# Nanobody design against a Curtobacterium HIT family protein

Target, a HIT family protein from Curtobacterium: MPTDCVFDDVPRASRLVEDGLVVALLDVNPVSPGHSLVVPKRHVVSWFEATADEVAAMTRLVRALKLVLDDRYRPDGYNVGFNDGSAAGQTVFHAHLHVIPRYGGDVPDPAGGIRHTVPGRGYYSPGTRPSHP

Starting nanobody, numbered sequentially: QVQLQESGGGLVQSGGSLRLSCAASRNKNIPIEMGWYRQAPGNQRELVASIDVGGRTKYVDSVKGRFTISRDIAENTVYLQMNSLNPEDTAVYYCKGEYEVGFRFTDYWGKGTQVTVSS

Computed backbone of the complex, before any changes:
């Protein structure tokens, strides 16, 4: 049912930027100031099922959103990504791209970035990388 | 929900220095802005200094060059270094934290700390 999805009917007051296919809004459970979502207006579960036009629109809207977030929050960096499938932690089955502003000092050592989604495997080994055992 | 705890106030002679600290309670959210306000008897509470999450600062004219605001984002703590104090700086100093969750803004205030500058 479309009315059971939080993204099927995003309130106009919640929309930071939008176009005909895609909307951006602040996350109601943010991990950082300015943590936002870019969401296709059509109910599609997976990014990989979005149309070429939708993917292009989402890409453009992420870039437009960055300008808004830069002006409002002045972050030092961003992590951008999505959770696709339950194994990757998707819990709302309407595709949404996370845009997470980062601020210098917000964690002790940010190296590895999104690699930390697999706990304990985010950091790199200096000078070498594991190969097949 | 968020509790702000100020420290570092007290009595100091004119020309002296104090360093105020304000720590936000164990809330995982990072405030979008933290700042210091002061209120002398008979006056309205006024902004002294603020710093936003991006590092931009604001100061009231009367303290520019004498006071420095800084923060430790990881500890949700803001500091006010107050140098070259004069009796006009005597006031209760309050810490303010501004939080944004979704499309809501919520302000939290500390209980205040007295700063008294003797001549």
């Amino acid at each position: 049912m479309p009315t059971d999805c939080v993204f099927d009917d995003v309130p106009r007051a919640s929309r930071l930027v939008e176009d005909g296919l895609v909307v951006a809004l602040l996350d109601v459970n943010p991990v950082s100031p300015g943590h936002s979502l870019v969401v296709p207006k059509r109910h599609v579960v997976s990014w990989f099922e979005a149309t070429a036009d939708e993917v292009a629109a989402m890409t453009r809207l992420v870039r437009a959103l960055k300008l808004v977030l830069d002006d409002r929050y002045r972050p030092d960096g961003y992590n951008v990504g999505f959770n696709d499938g339950s194994a990757a932690g998707q819990t709302v089955f309407h595709a949404h791209l996370h845009v997470i502003p980062r601020y210098g000092g917000d964690v002790p050592d940010p190296a590895g970035g999104i690699r930390h989604t697999v706990p304990g495997r985010g950091y790199y080994s200096p000078g070498t990388r594991p190969s097949h055992p | 929900q968020v509790q702000l705890q100020e420290s570092g106030g007290g009595l100091v002679q004119s020309g002296g220095s104090l360093r105020l600290s304000c720590a936000a309670s164990r809330n995982k959210n990072i405030p979008i802005e933290m700042g210091w306000y002061r209120q002398a008897p008979g006056n309205q509470r006024e902004l002294v200094a603020s710093i936003d999450v991006g590092g931009r600062t604001k100061y009231v004219d009367s303290v520019k060059g004498r006071f420095t605001i800084s923060r430790d984002i990881a500890e949700n703590t803001v500091y006010l270094q107050m140098n070259s104090l004069n009796p006009e700086d005597t006031a209760v100093y309050y810490c303010k934290g501004e939080y944004e969750v979704g499309f809501r803004f919520t302000d939290y205030w500390g209980k205040g700390t007295q700063v008294t500058v003797s001549s």

Every structure and outcome here reflects a model's prediction, not a lab measurement.

Step 1. For binding to the target, N29T + I30V was predicted to be very harmful. In CDR1 of the starting design, the first reference, N29 had grazed target P30 and I30 had rested on target P33. The variant could not be placed reliably, so its contacts offered no explanation.

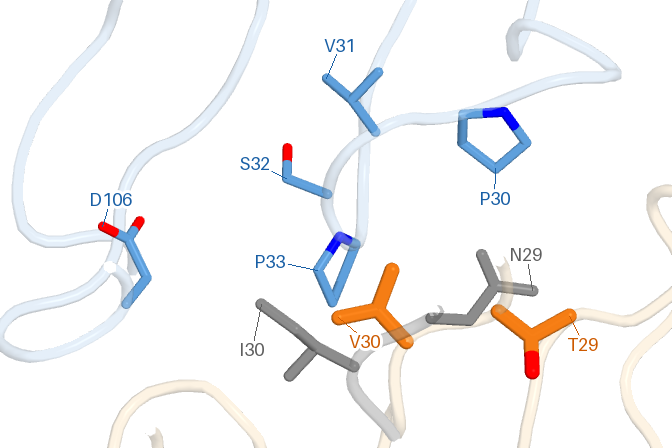
N29T + I30V overlaid on the earlier pose near target P30 and P33, with old side chains gray, new ones orange and target residues blue. Each close-up shows one of several predicted models, with close polar atoms joined by dashes; the text counts only contacts that most of the models share.

Step 2. With the reference as the baseline, I30F + V53L sharply lowered predicted affinity. Both original residues had touched target P33, and V53, in CDR2, also met target Y103. Enlarging both may have crowded that patch, but the model found no dependable pose.

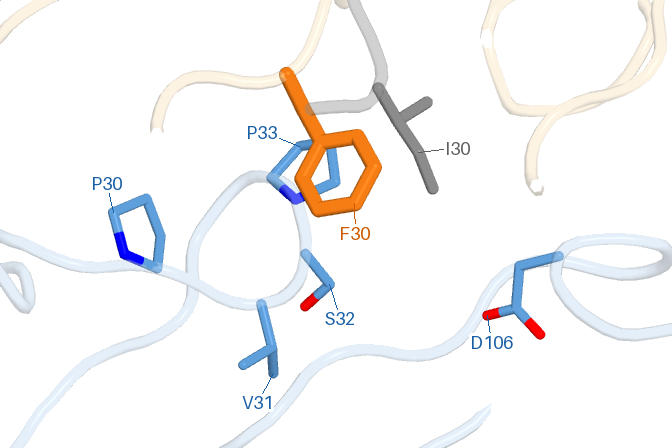
I30F beside target S32, P33 and D106.

Step 3. Given R56E, the model expected essentially unaltered binding, and the reference stayed. The CDR2 swap replaced a like-charge pairing with target R74 with a salt bridge, and the framework gained contacts with target G105. However, binder E100 lost its salt bridge to target R72 and binder I32 left target Y73, perhaps cancelling the gains.

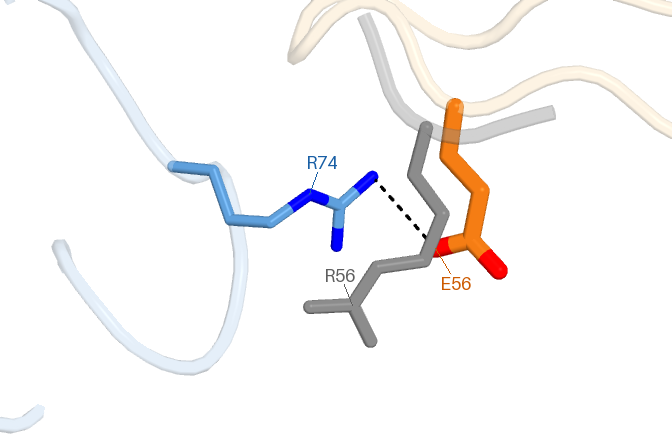
R56E beside target R74.

Step 4. With E100Y + F103A in place, predicted binding stayed about level, and neither CDR3 swap was kept. E100 had formed a salt bridge with target R72 and a hydrogen bond with target Y73; tyrosine instead lay against target L26 and P30. Binder position 103 moved from target S14 to V28. New nonpolar contact may have offset the lost polar bonds.

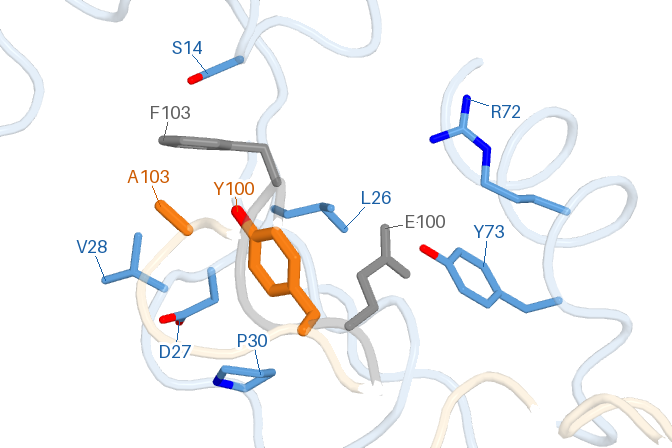
E100Y + F103A among target S14, L26, V28, P30, R72 and Y73.

Step 5. What V101Y produced was tighter predicted binding, making this the new reference. The CDR3 valine had only brushed target V28 and P30, whereas tyrosine packed against P30, plausibly because a flat aromatic ring suits a proline. Backbone hydrogen bonds also appeared from binder G102 to target D27 and from binder A74 to target G105.

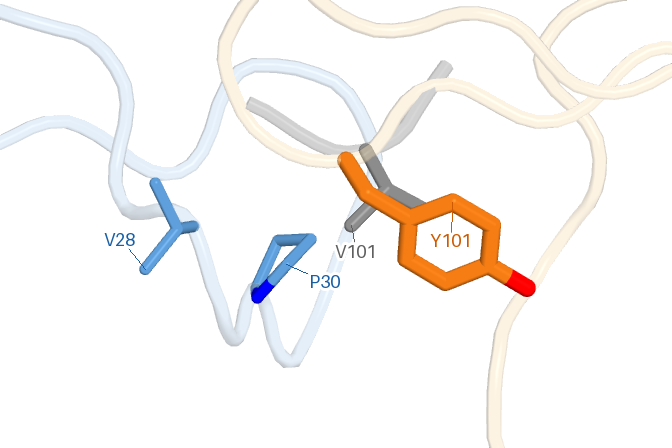
V101Y beside target V28 and P30.

Step 6. For binding to the target, P31F + E100D was strongly detrimental in the model. Binder P31 had scarcely met target P33, while E100 had engaged target R72 and Y73. Losing proline could have loosened CDR1, and aspartate may have been too short, but no trustworthy pose emerged to test either idea.

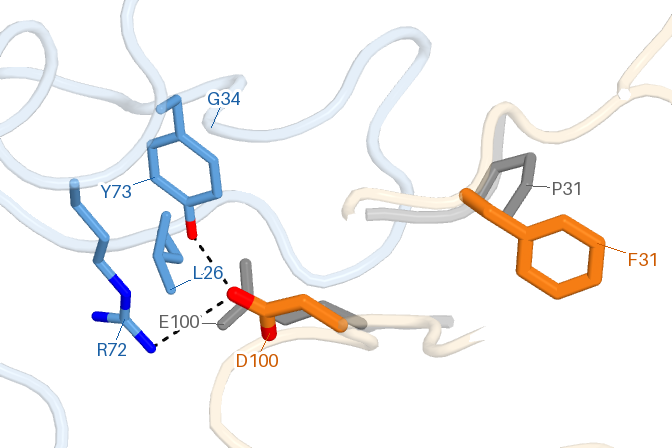
P31F + E100D, with target L26, G34, R72 and Y73.

Step 7. Relative to the reference, D52G + F103P raised predicted affinity, and both swaps were carried forward. Binder position 52, in CDR2, had no steady target contact before or after. Binder F103 had by then lain against target S14, L16 and L26, while proline only skimmed S14 and V28. These contacts did not explain the gain; a change in loop shape or stiffness might.

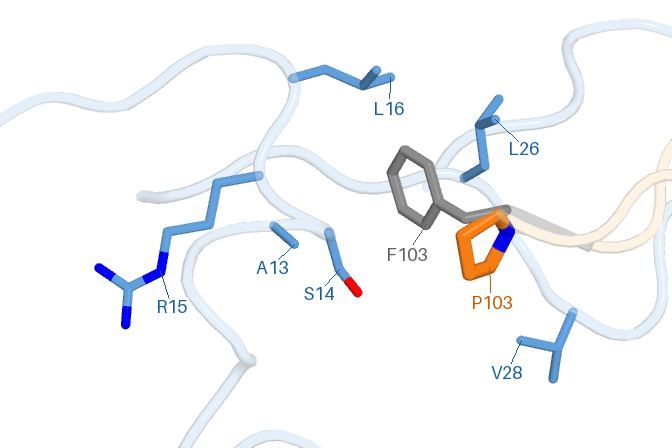
F103P near target S14, L16, L26 and V28.

Step 8. Given V53S + G102F, the model expected greatly diminished binding. Serine kept target Y103 but lost P33. Phenylalanine reached target S14, L16, L26 and R72 at the expense of glycine's backbone bond to target D27. The pose shifted, breaking hydrogen bonds from binder G54 to target Y73 and from binder R56 to target D71. The added packing apparently could not repay those losses.

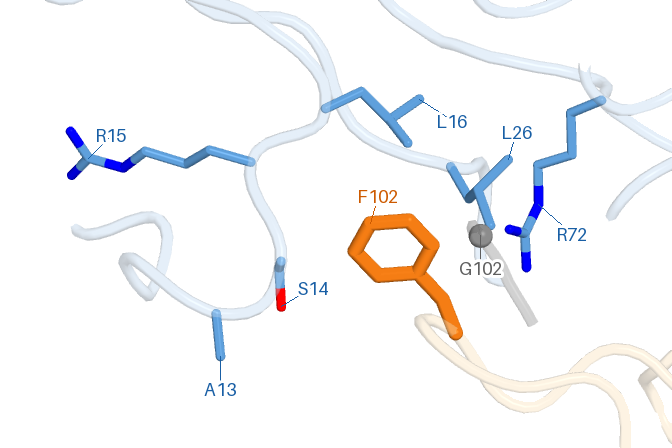
G102F near target S14, L16, L26 and R72, with the old binder overlaid on the new pose.

Step 9. With R56Y + E100H in place, predicted binding fell steeply. In the reference, binder R56 hydrogen-bonded to the backbone of target D71, and binder E100 to target Y73. Replacing both polar anchors with rings may have been too much, though the variant's placement was too uncertain to tell.

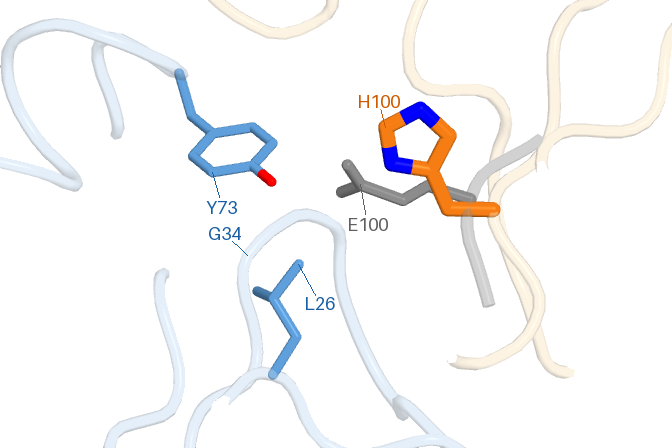
E100H overlaid on the earlier pose near target L26, G34 and Y73.

Step 10. What I30L produced was stronger modelled binding, and it became the reference. Isoleucine had been touching target P33 and D106; leucine kept only P33. Neighboring binder N29 gained packing on target P30 and a hydrogen bond to the backbone of target S32. Leucine, branching farther from the backbone, probably let CDR1 settle better at the same size.

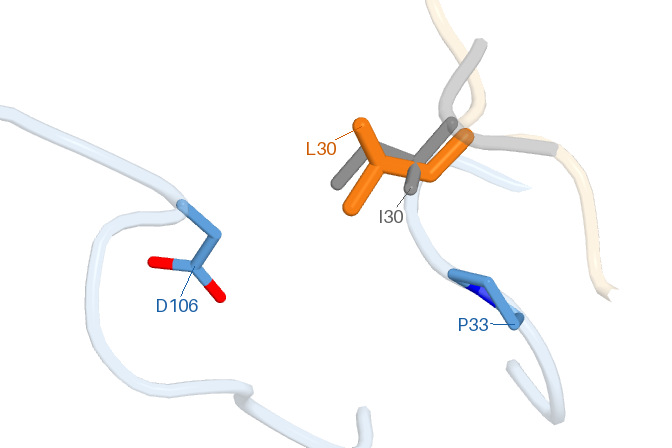
I30L beside target P33 and D106.

Step 11. For binding to the target, L30W was predicted to be severely harmful, so leucine stayed. Tryptophan spread beyond target P33 onto S32 and D106. Meanwhile binder N29 lost its bond to target S32, binder A74 left target G105, and binder Y101 left target P30. The large ring seemed to push other parts of the interface apart.

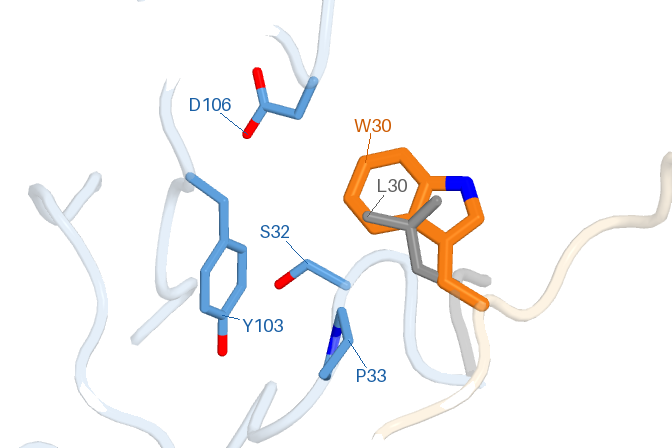
L30W among target S32, P33, Y103 and D106.

Step 12. Against the reference, N29G + T106E increased predicted affinity, and the pair was adopted. Glycine gave up asparagine's contacts with target P30 and S32, and binder position 106, in CDR3, had no stable contact in either form. The contacts therefore left the gain unexplained, though N29's hydrogen bond was evidently dispensable here.

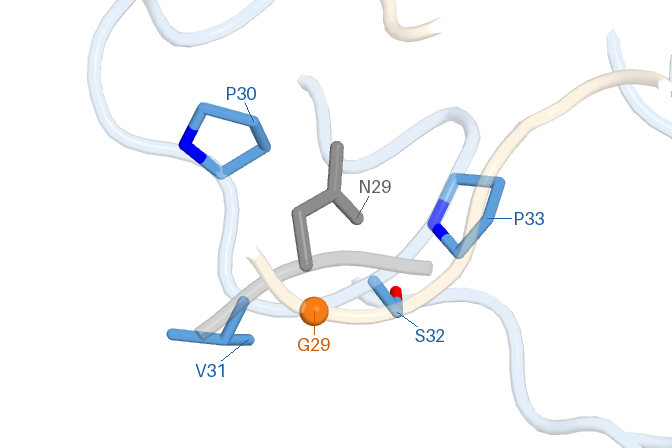
N29G near target P30, S32 and P33.

Step 13. Given L30F, the model expected diminished binding, and the reference was unchanged. Phenylalanine retained target P33 and added target D106, as tryptophan had. A bulky nonpolar ring beside that carboxylate was probably a poorer fit than leucine.

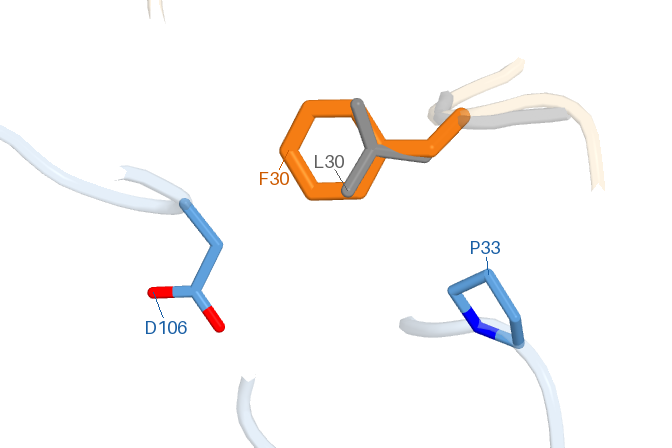
L30F beside target P33 and D106.

Step 14. With E100Q + Y101A in place, predicted binding dropped a long way. Glutamine exchanged glutamate's contacts with target L26, R72 and Y73 for packing on target P30 and a hydrogen bond to the backbone of target G34. Alanine lost tyrosine's hold on P30, and the bond from binder G102 to target D27 disappeared. This undid the CDR3 contacts gained in step 5, although the two swaps' effects could not be separated.

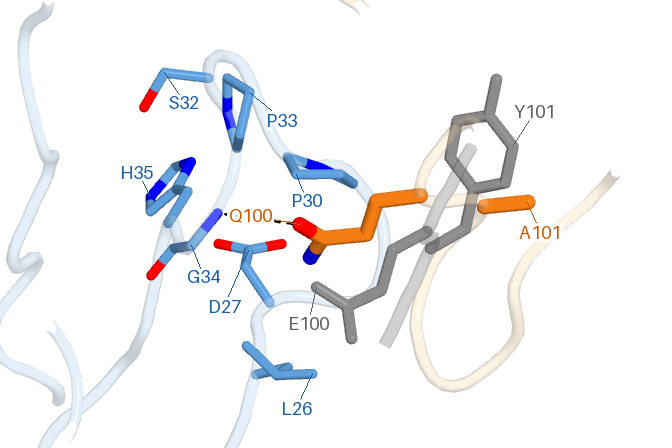
E100Q + Y101A among target L26, D27, P30 and G34.

Step 15. What V53F produced was much the same predicted binding, so valine remained. Phenylalanine met the same target residues, P33 and Y103, while binder A74 lost touch with target G105. The site seemed to tolerate a larger hydrophobic group without rewarding it.

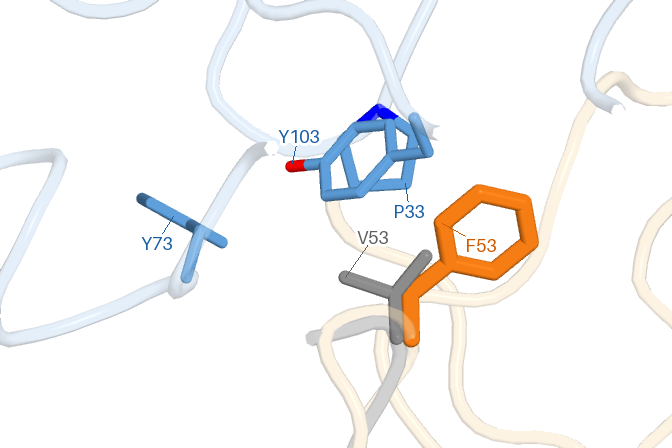
V53F near target P33, Y73 and Y103.

Step 16. For binding to the target, P31Y + R56D was computed to be highly damaging and was not kept. Tyrosine, like proline, hardly reached target P33. Aspartate formed a salt bridge with target R74 but lost arginine's bond to target D71, and binder E100 and A74 slipped off target L26 and G105, respectively. Since R56E had been neutral in an earlier design, aspartate's shorter reach or the loss of proline seemed likelier causes than charge alone.

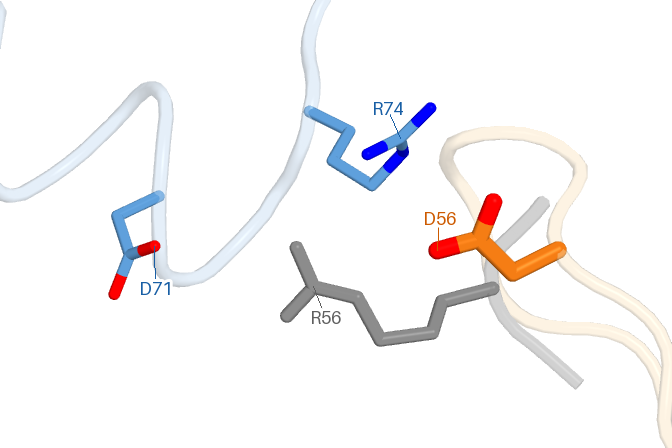
R56D beside target D71 and R74.

The best design came from step 12 and carried N29G + I30L + D52G + V101Y + F103P + T106E. Its predicted binding was far better than that of the starting design, with a confidently modelled interface.

Final sequence: QVQLQESGGGLVQSGGSLRLSCAASRNKGLPIEMGWYRQAPGNQRELVASIGVGGRTKYVDSVKGRFTISRDIAENTVYLQMNSLNPEDTAVYYCKGEYEYGPRFEDYWGKGTQVTVSS

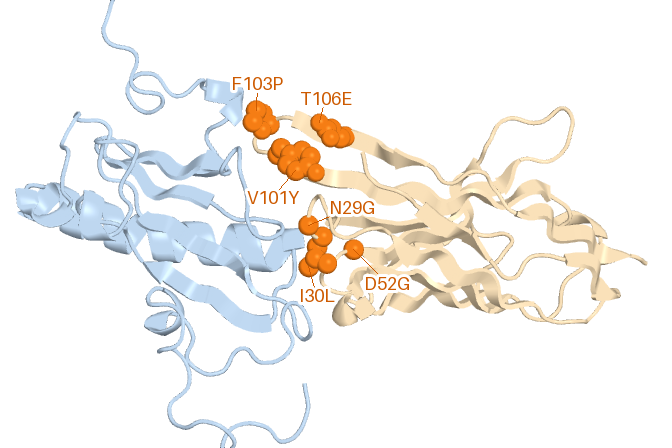
The final complex, with the target pale blue, the binder pale orange and side chains that differ from the start as orange spheres.

The predictions favored hydrophobic cover for two target prolines: binder L30, I32 and V53 around P33, with V53 also on target Y103, and an aromatic Y101 against P30. Leucine was best at binder position 30, while position 53 accepted valine or phenylalanine. Binder G54 and G102 supplied backbone hydrogen bonds to target Y73 and D27, and framework I73 and A74 rested on target D106 and G105. Binder E100 engaged target L26, R72 and Y73, and binder R56 reached the backbone of target D71. Long polar side chains suited both positions, though neither charge proved essential.

The predictions argued most directly against aromatic residues at binder position 30. Rings at binder positions 31 and 102, serine at 53, alanine at 101 and aspartate at 56 or 100 also accompanied large losses, but only in paired swaps. A salt bridge to target R74 brought no net predicted gain, and added bulk was disfavored when it displaced contacts elsewhere.